# Mutating a nanobody against a CopG family protein

The starting design is a nanobody that sets its three CDR loops and part of its framework against a mostly helical surface of the target, a CopG family ribbon-helix-helix protein from an unclassified Okeania.

Target sequence: MVISTTATAQKPKKNHILSIRLYKDDKKRIFELAKHYRISASEFLIRAALNKPLPNSPLITPEVKQAIEELTIETYKIMASAKELLSADATNSLLSELQDLAHKLNKLGCYLYGENGFSN

Starting nanobody: QVQLQESGGGLVQAGGSLRLSCAVSGSLSSFSSVGWYRQAPGKQREFVASIFGRNYPAYRDSVKGRFTISRDNAKNTVYLQMNSLKPEDTAVYYCNADRRGTSNPGTLENYWGQGTQVTVSS

A model of the two together, with the target as the first chain:
Amino acid sequence: MVISTTATAQKPKKNHILSIRLYKDDKKRIFELAKHYRISASEFLIRAALNKPLPNSPLITPEVKQAIEELTIETYKIMASAKELLSADATNSLLSELQDLAHKLNKLGCYLYGENGFSN
Amino acid sequence: QVQLQESGGGLVQAGGSLRLSCAVSGSLSSFSSVGWYRQAPGKQREFVASIFGRNYPAYRDSVKGRFTISRDNAKNTVYLQMNSLKPEDTAVYYCNADRRGTSNPGTLENYWGQGTQVTVSS
């Protein structure tokens, strides 16, 4: 029994086209998902349809997820307390900064864990 | 410009239930938080419940398990379902909402409703 070849195989090129018709909202959602994984919409559809792993998924521990959630919860608690105590003028500046912090924590969580990690 | 209109308050016996509604002029989904505060005569205003961010509900400890906050973006309405009411829940309940300013996005606009009275008799 003889193994007869050692030639290096050349990578195939993508030179075939598939055209699909989409509803506007579906097209928008697919492009948002592809952007989340930092790949093209075509690459996202191919990977999803063929059940291939999606790239650039963050790999972090459950402990980091919990820490982000706890920080977000504490930020909201501070916002609630501020609205109990402060006048509208002083509260607006503090609330703006706290909302920015909560927004950044939510974006970080969504980036690292996807929407399901922080949809609750 | 933005108006919050509370309804659903009233007199109820202890152990009873009420559902408060807050109708929001404009699009409820544009607000970064929506919720309820209450104030009894002679007392400081206190947090009751809010939905923060996309869908994160939070509650005052004394109402947790008895009150449920929810919203219906299609109807631009926030609800507070209040069960197992106690005399200490008697207060004027205020709707509150925050969003980024449309003219100055660096500011946070905070809005209060006029309030609805909830009275729980013993």

Binder F52 and Y56 lie against target Y76, while binder L108 covers target L95. Salt bridges join binder D98 to target K83 and binder R100 to target D100. Numbering is sequential along each chain, not by an antibody scheme. All structures and outcomes here are computed, not measured.

Each mutant is compared with its parent, the best design so far.

## R54→N

Q: What does R54→N do in CDR2?

A: The modelled interface is essentially unchanged, so the parent stays. Both side chains only graze target S119, suggesting that little depends on this charge.

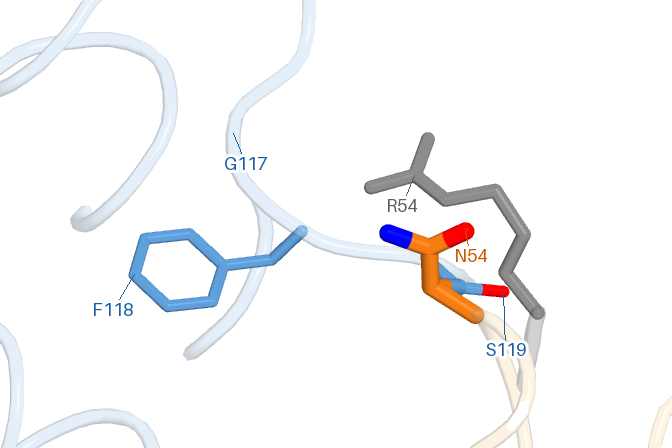
R54→N near target F118 and S119, with the old binder overlaid on the new pose: old side chain gray, new orange, target residues blue. In every panel, a dashed line is a polar contact in that particular model; the discussion ignores those that don't recur across predictions.

## Y56→L

Q: How does Y56→L, also in CDR2, fare?

A: The modelled interface improves, and this mutant becomes the parent. Leucine keeps tyrosine's contact with target Y76 but gives up target I73. Elsewhere, binder R100 gains a hydrogen bond to the backbone of target S96, and binder W112 meets target L86. Those adjustments may outweigh the local loss.

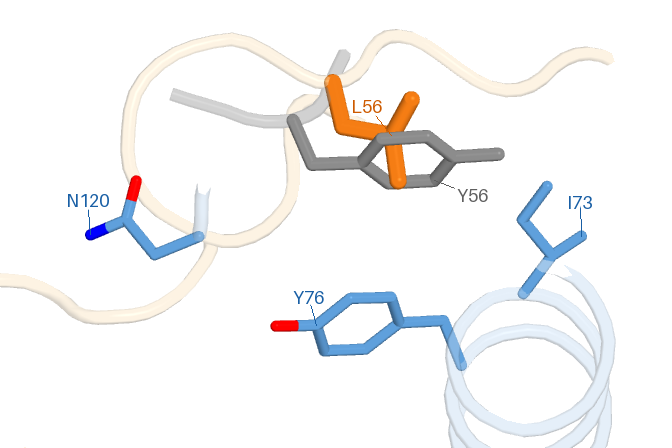
Y56→L beside target I73 and Y76.

## D98→E

Q: What if D98→E lengthens an acidic side chain in CDR3?

A: The modelled interface deteriorates sharply. Aspartate forms a salt bridge with target K83, whereas the mutant has no reliable predicted placement. Since the charge is preserved, reach and geometry probably matter.

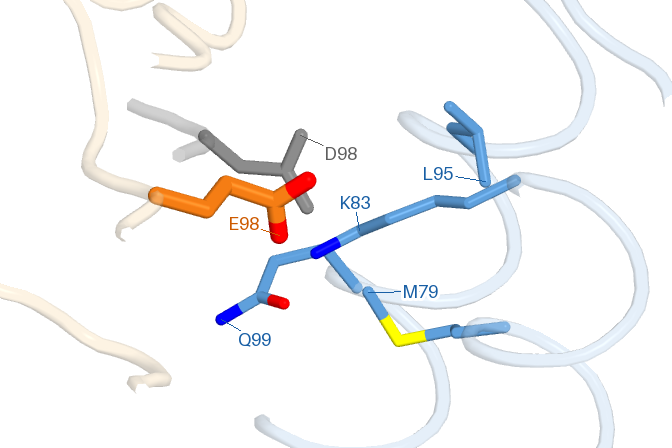
D98→E among target M79, K83, L95 and Q99.

## D98→E and R100→L

Q: What happens when D98→E is paired with R100→L in the same loop?

A: Again the modelled interface deteriorates greatly, with no dependable pose. The parent's arginine hydrogen-bonds to target S96 and pairs with target D100, which leucine's side chain cannot do. However, D98→E is damaging alone, so the cost of R100→L is unknown.

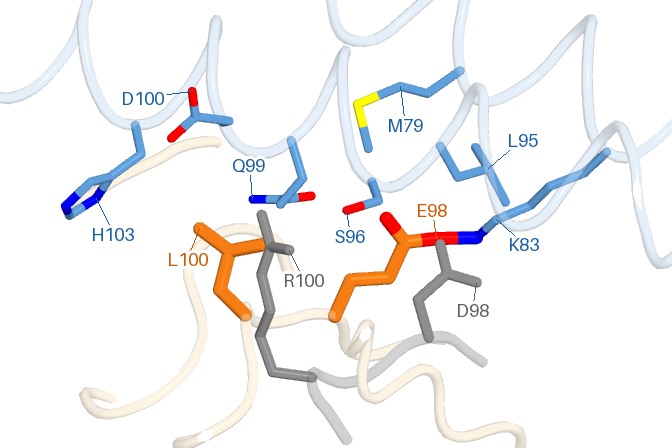
D98→E and R100→L with target K83, S96, Q99 and D100.

## F52→L

Q: How does F52→L in CDR2 compare with the parent?

A: It makes the modelled interface deteriorate severely. Phenylalanine rests against target Y76, and the leucine mutant cannot be placed with confidence. Both residues are hydrophobic, so the ring's size or flat face is probably important.

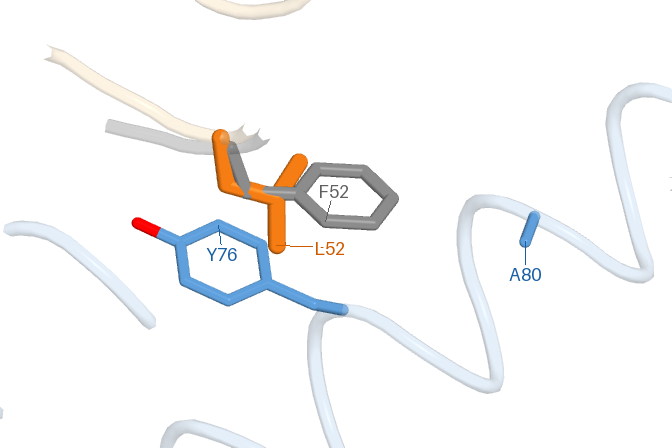
F52→L overlaid on the parent's pose, near target Y76 and A80.

## L56→Y and N110→K

Q: What follows from L56→Y in CDR2 together with N110→K in CDR3?

A: The modelled interface improves greatly, giving a new parent. The pose shifts, and binder Y56 touches target I73 and K77 as well as Y76. Binder S32 gains a hydrogen bond to target Q99, and framework Y37 and R45 reach target A88, while binder S33 and Y37 lose hydrogen bonds.

Binder position 110 leaves target A90 and L95 and puts its new positive charge near target K83, normally an unfavorable arrangement. Yet with tyrosine restored, only N110→K separates this mutant from the much poorer starting design. Its own contacts do not explain the gain, which may come from the altered pose.

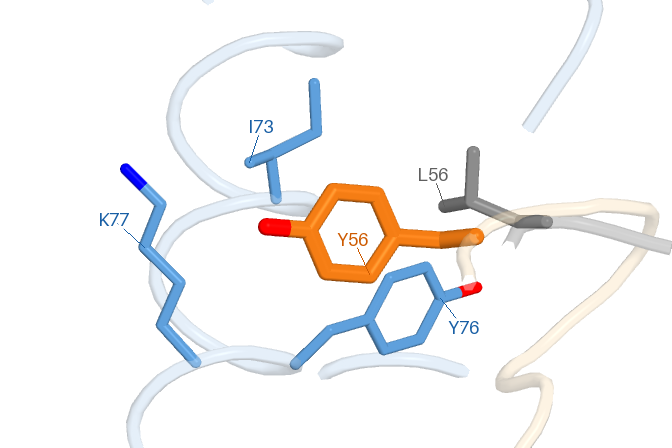
L56→Y beside target I73, Y76 and K77.

## S33→L

Q: What is the effect of S33→L in CDR1?

A: The modelled interface deteriorates steeply. Serine only brushes target K83, and with leucine no convincing pose emerges. There may be too little room for a branched, nonpolar side chain.

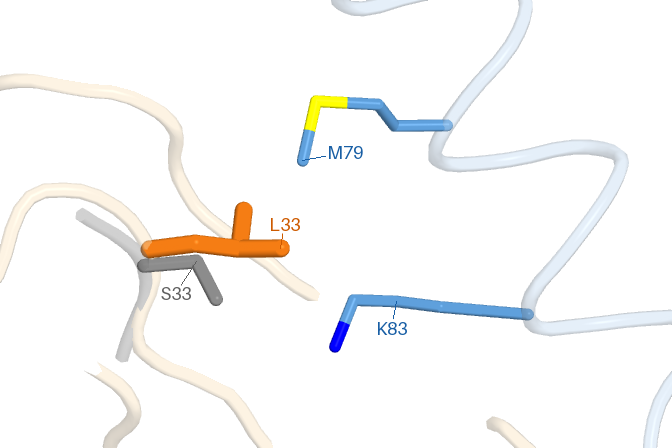
S33→L overlaid on the parent's pose, near target M79 and K83.

## R54→F and D98→Y

Q: What if R54→F and D98→Y bring rings into CDR2 and CDR3?

A: A large deterioration of the modelled interface follows. Phenylalanine loses arginine's contact with target S119, and tyrosine lies against target K83 without a salt bridge, although binder S33 and S50 gain hydrogen bonds to that lysine. The missing bridge is a plausible cause, but neither mutation is tested alone.

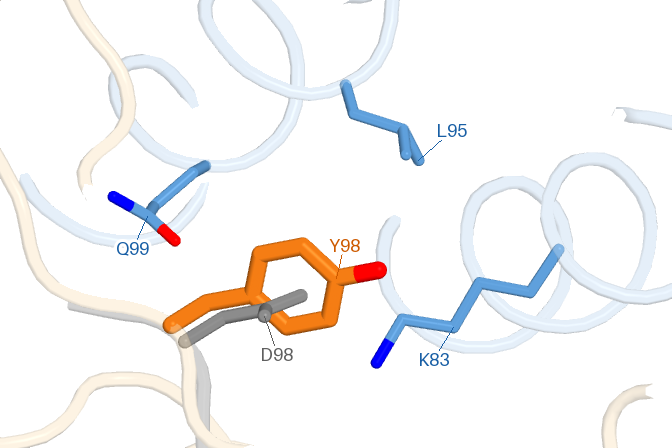
D98→Y with target K83, L95 and Q99.

## Y56→S

Q: What comes of shrinking a CDR2 side chain with Y56→S?

A: The modelled interface deteriorates. Serine still touches target Y76 but no longer reaches target I73 or K77. A new hydrogen bond from binder R54 to target S119 apparently cannot replace the lost hydrophobic bulk.

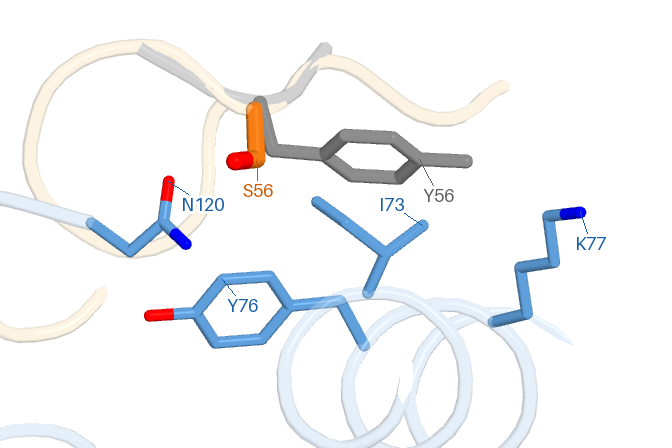
Y56→S near target I73, Y76 and K77.

## Y56→D and R100→L

Q: How do Y56→D in CDR2 and R100→L in CDR3 fare together?

A: The modelled interface deteriorates drastically, leaving the placement uncertain. An acid replaces the ring covering target I73, Y76 and K77, and target D100 loses its salt-bridge partner. Either change could be responsible.

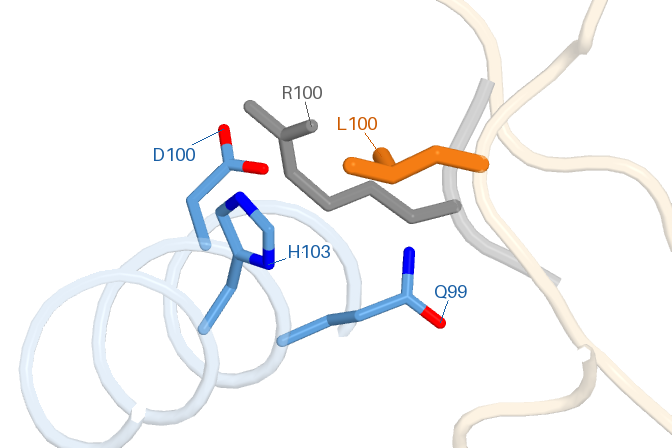
R100→L overlaid on the parent's pose, with target Q99, D100 and H103.

## Y56→N and L108→I

Q: What about Y56→N in CDR2 combined with L108→I in CDR3?

A: Here the modelled interface deteriorates heavily, and no trustworthy pose is found. Small, polar asparagine seems a poor match for target I73 and Y76, while isoleucine reshapes the side chain facing target L95. This mutant alone cannot separate the effects.

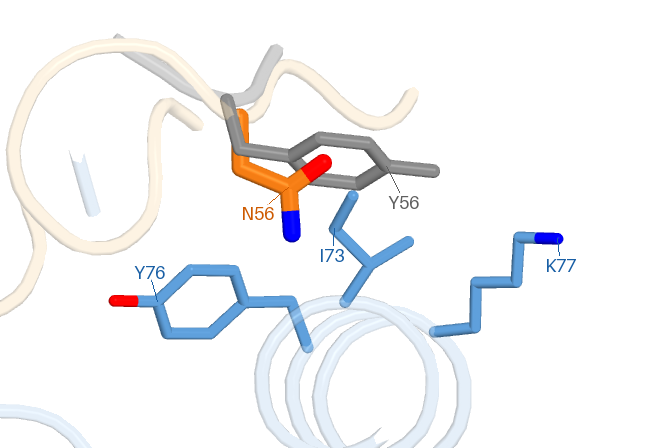
Y56→N overlaid on the parent's pose, beside target I73, Y76 and K77.

## S32→N and K110→D

Q: What results from S32→N in CDR1 plus the charge reversal K110→D in CDR3?

A: The modelled interface deteriorates sharply. Asparagine preserves serine's hydrogen bond to target Q99, and aspartate turns the like-charge pairing with target K83 into a salt bridge. Meanwhile, framework Y37 and R45 leave target A88 for K83, resembling their starting arrangement. An attractive local pair may thus accompany a poorer overall fit, though neither mutation is isolated.

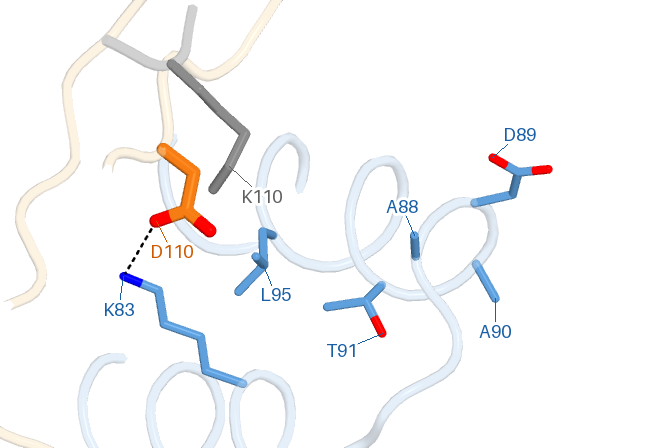
K110→D among target K83, A88, D89 and L95.

## L108→I

Q: What does L108→I in CDR3 do by itself?

A: The modelled interface holds roughly steady, and the parent is retained. Isoleucine keeps target L95 and adds target T91 and S96, with no clear benefit. This points to Y56→N as the likelier problem in the earlier pair.

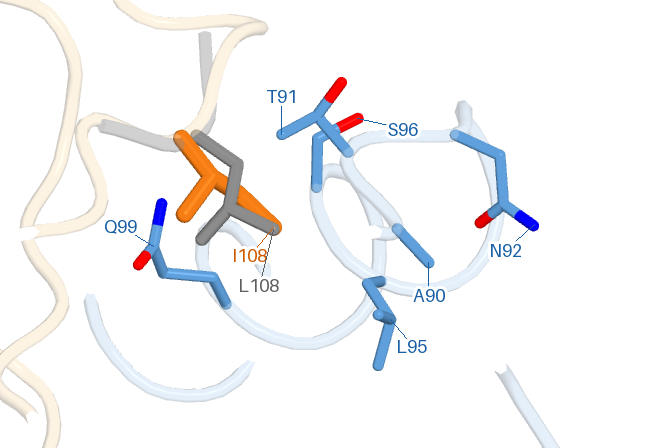
L108→I with target T91, L95 and S96.

## Y56→K

Q: What if Y56→K adds a positive charge to CDR2?

A: The modelled interface deteriorates severely. Tyrosine spans target I73, Y76 and K77, but the lysine mutant has no reliable pose. Lost packing and repulsion from target K77 may both contribute.

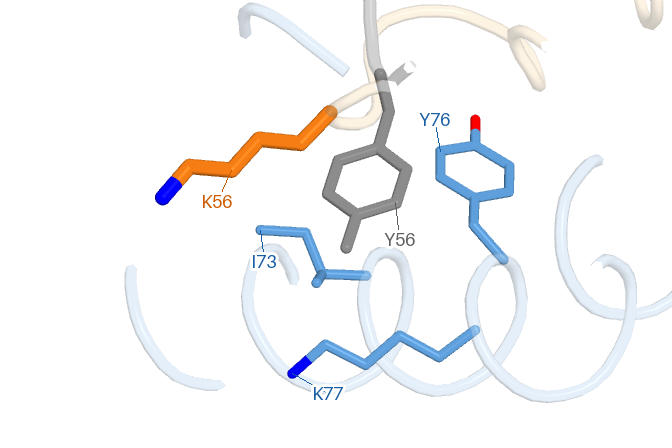
Y56→K overlaid on the parent's pose, near target I73, Y76 and K77.

## S50→Y

Q: How does the design respond to S50→Y in CDR2?

A: Its modelled interface deteriorates. Tyrosine presses against target K83, which serine hardly reaches, but binder R60 loses target E84 and binder R100 loses target Q99. The extra bulk may nudge the surfaces out of register.

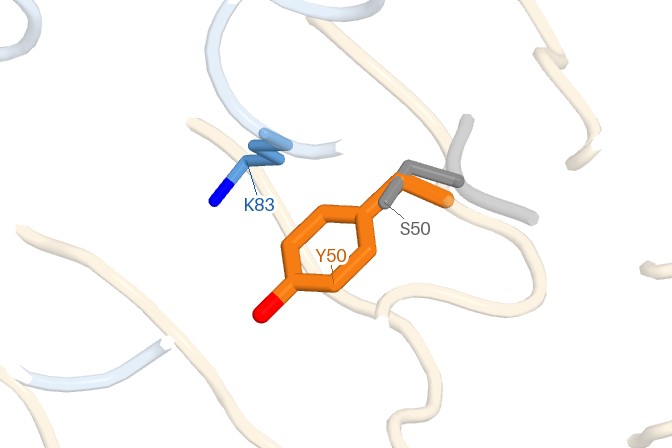
S50→Y beside target K83.

## N55→Q

Q: What changes with N55→Q in CDR2?

A: The modelled interface stays about level, so the mutation is not kept. Asparagine has no consistent target contact, and the longer glutamine merely skims target S119, as might be expected at the rim.

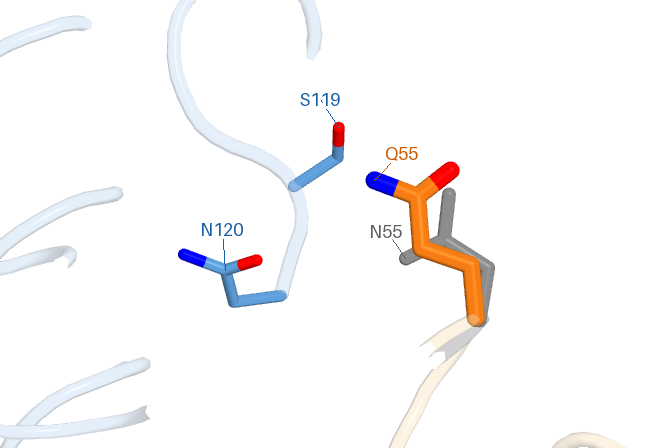
N55→Q near target S119 and N120.

## S50→W and G53→Y

Q: What happens when S50→W and G53→Y enlarge two CDR2 residues?

A: The modelled interface deteriorates greatly. Tryptophan meets target K83 and tyrosine meets target Y76, where the small residues made only glancing contact. However, binder F52, Y56 and R60 lose their respective contacts with target K83, K77 and E84. Crowding is plausible, from either ring or both.

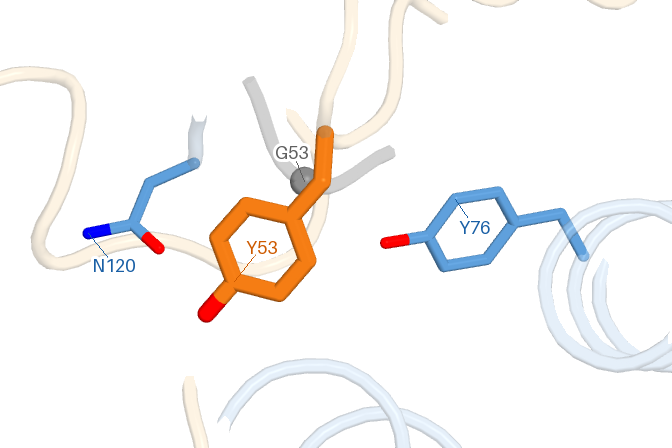
G53→Y with target Y76 and N120.

## The best design: N110→K

The best design comes from the L56→Y and N110→K mutant and differs from the start only by N110→K. Its modelled interface is greatly improved, though predicted with only moderate confidence.

Final nanobody: QVQLQESGGGLVQAGGSLRLSCAVSGSLSSFSSVGWYRQAPGKQREFVASIFGRNYPAYRDSVKGRFTISRDNAKNTVYLQMNSLKPEDTAVYYCNADRRGTSNPGTLEKYWGQGTQVTVSS

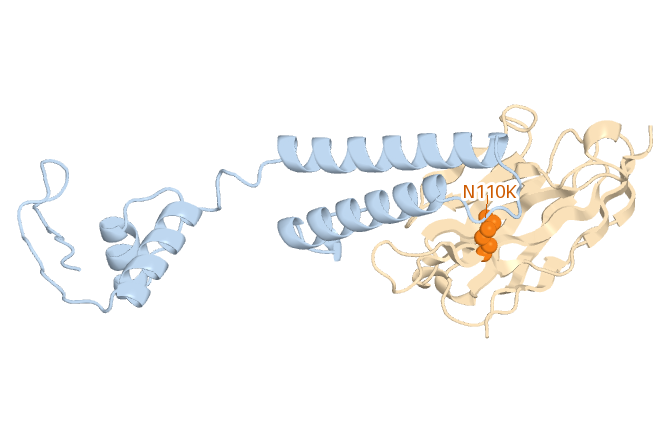
The final complex, with the target pale blue, the binder pale orange and the N110→K side chain as orange spheres.

## What this target wants from a binder

The predictions favor hydrophobic cover around target Y76: an aromatic ring at binder position 52 and a sizeable side chain at 56. Leucine beats tyrosine at 56 in the starting design but is untested alongside binder K110.

In CDR3, they favor the short acid D98 facing target K83, and leucine or isoleucine at 108 against target L95. Binder R100 pairs with target D100, although its contribution is never isolated. Lysine at binder position 110 is favored, possibly through a pose that brings framework Y37 and R45 onto target A88.

The predictions disfavor added bulk at binder positions 33 and 50, a longer acid at 98, and small polar or charged residues at 56. Extra contacts, even a salt bridge, do not guarantee a better modelled interface when existing ones are displaced.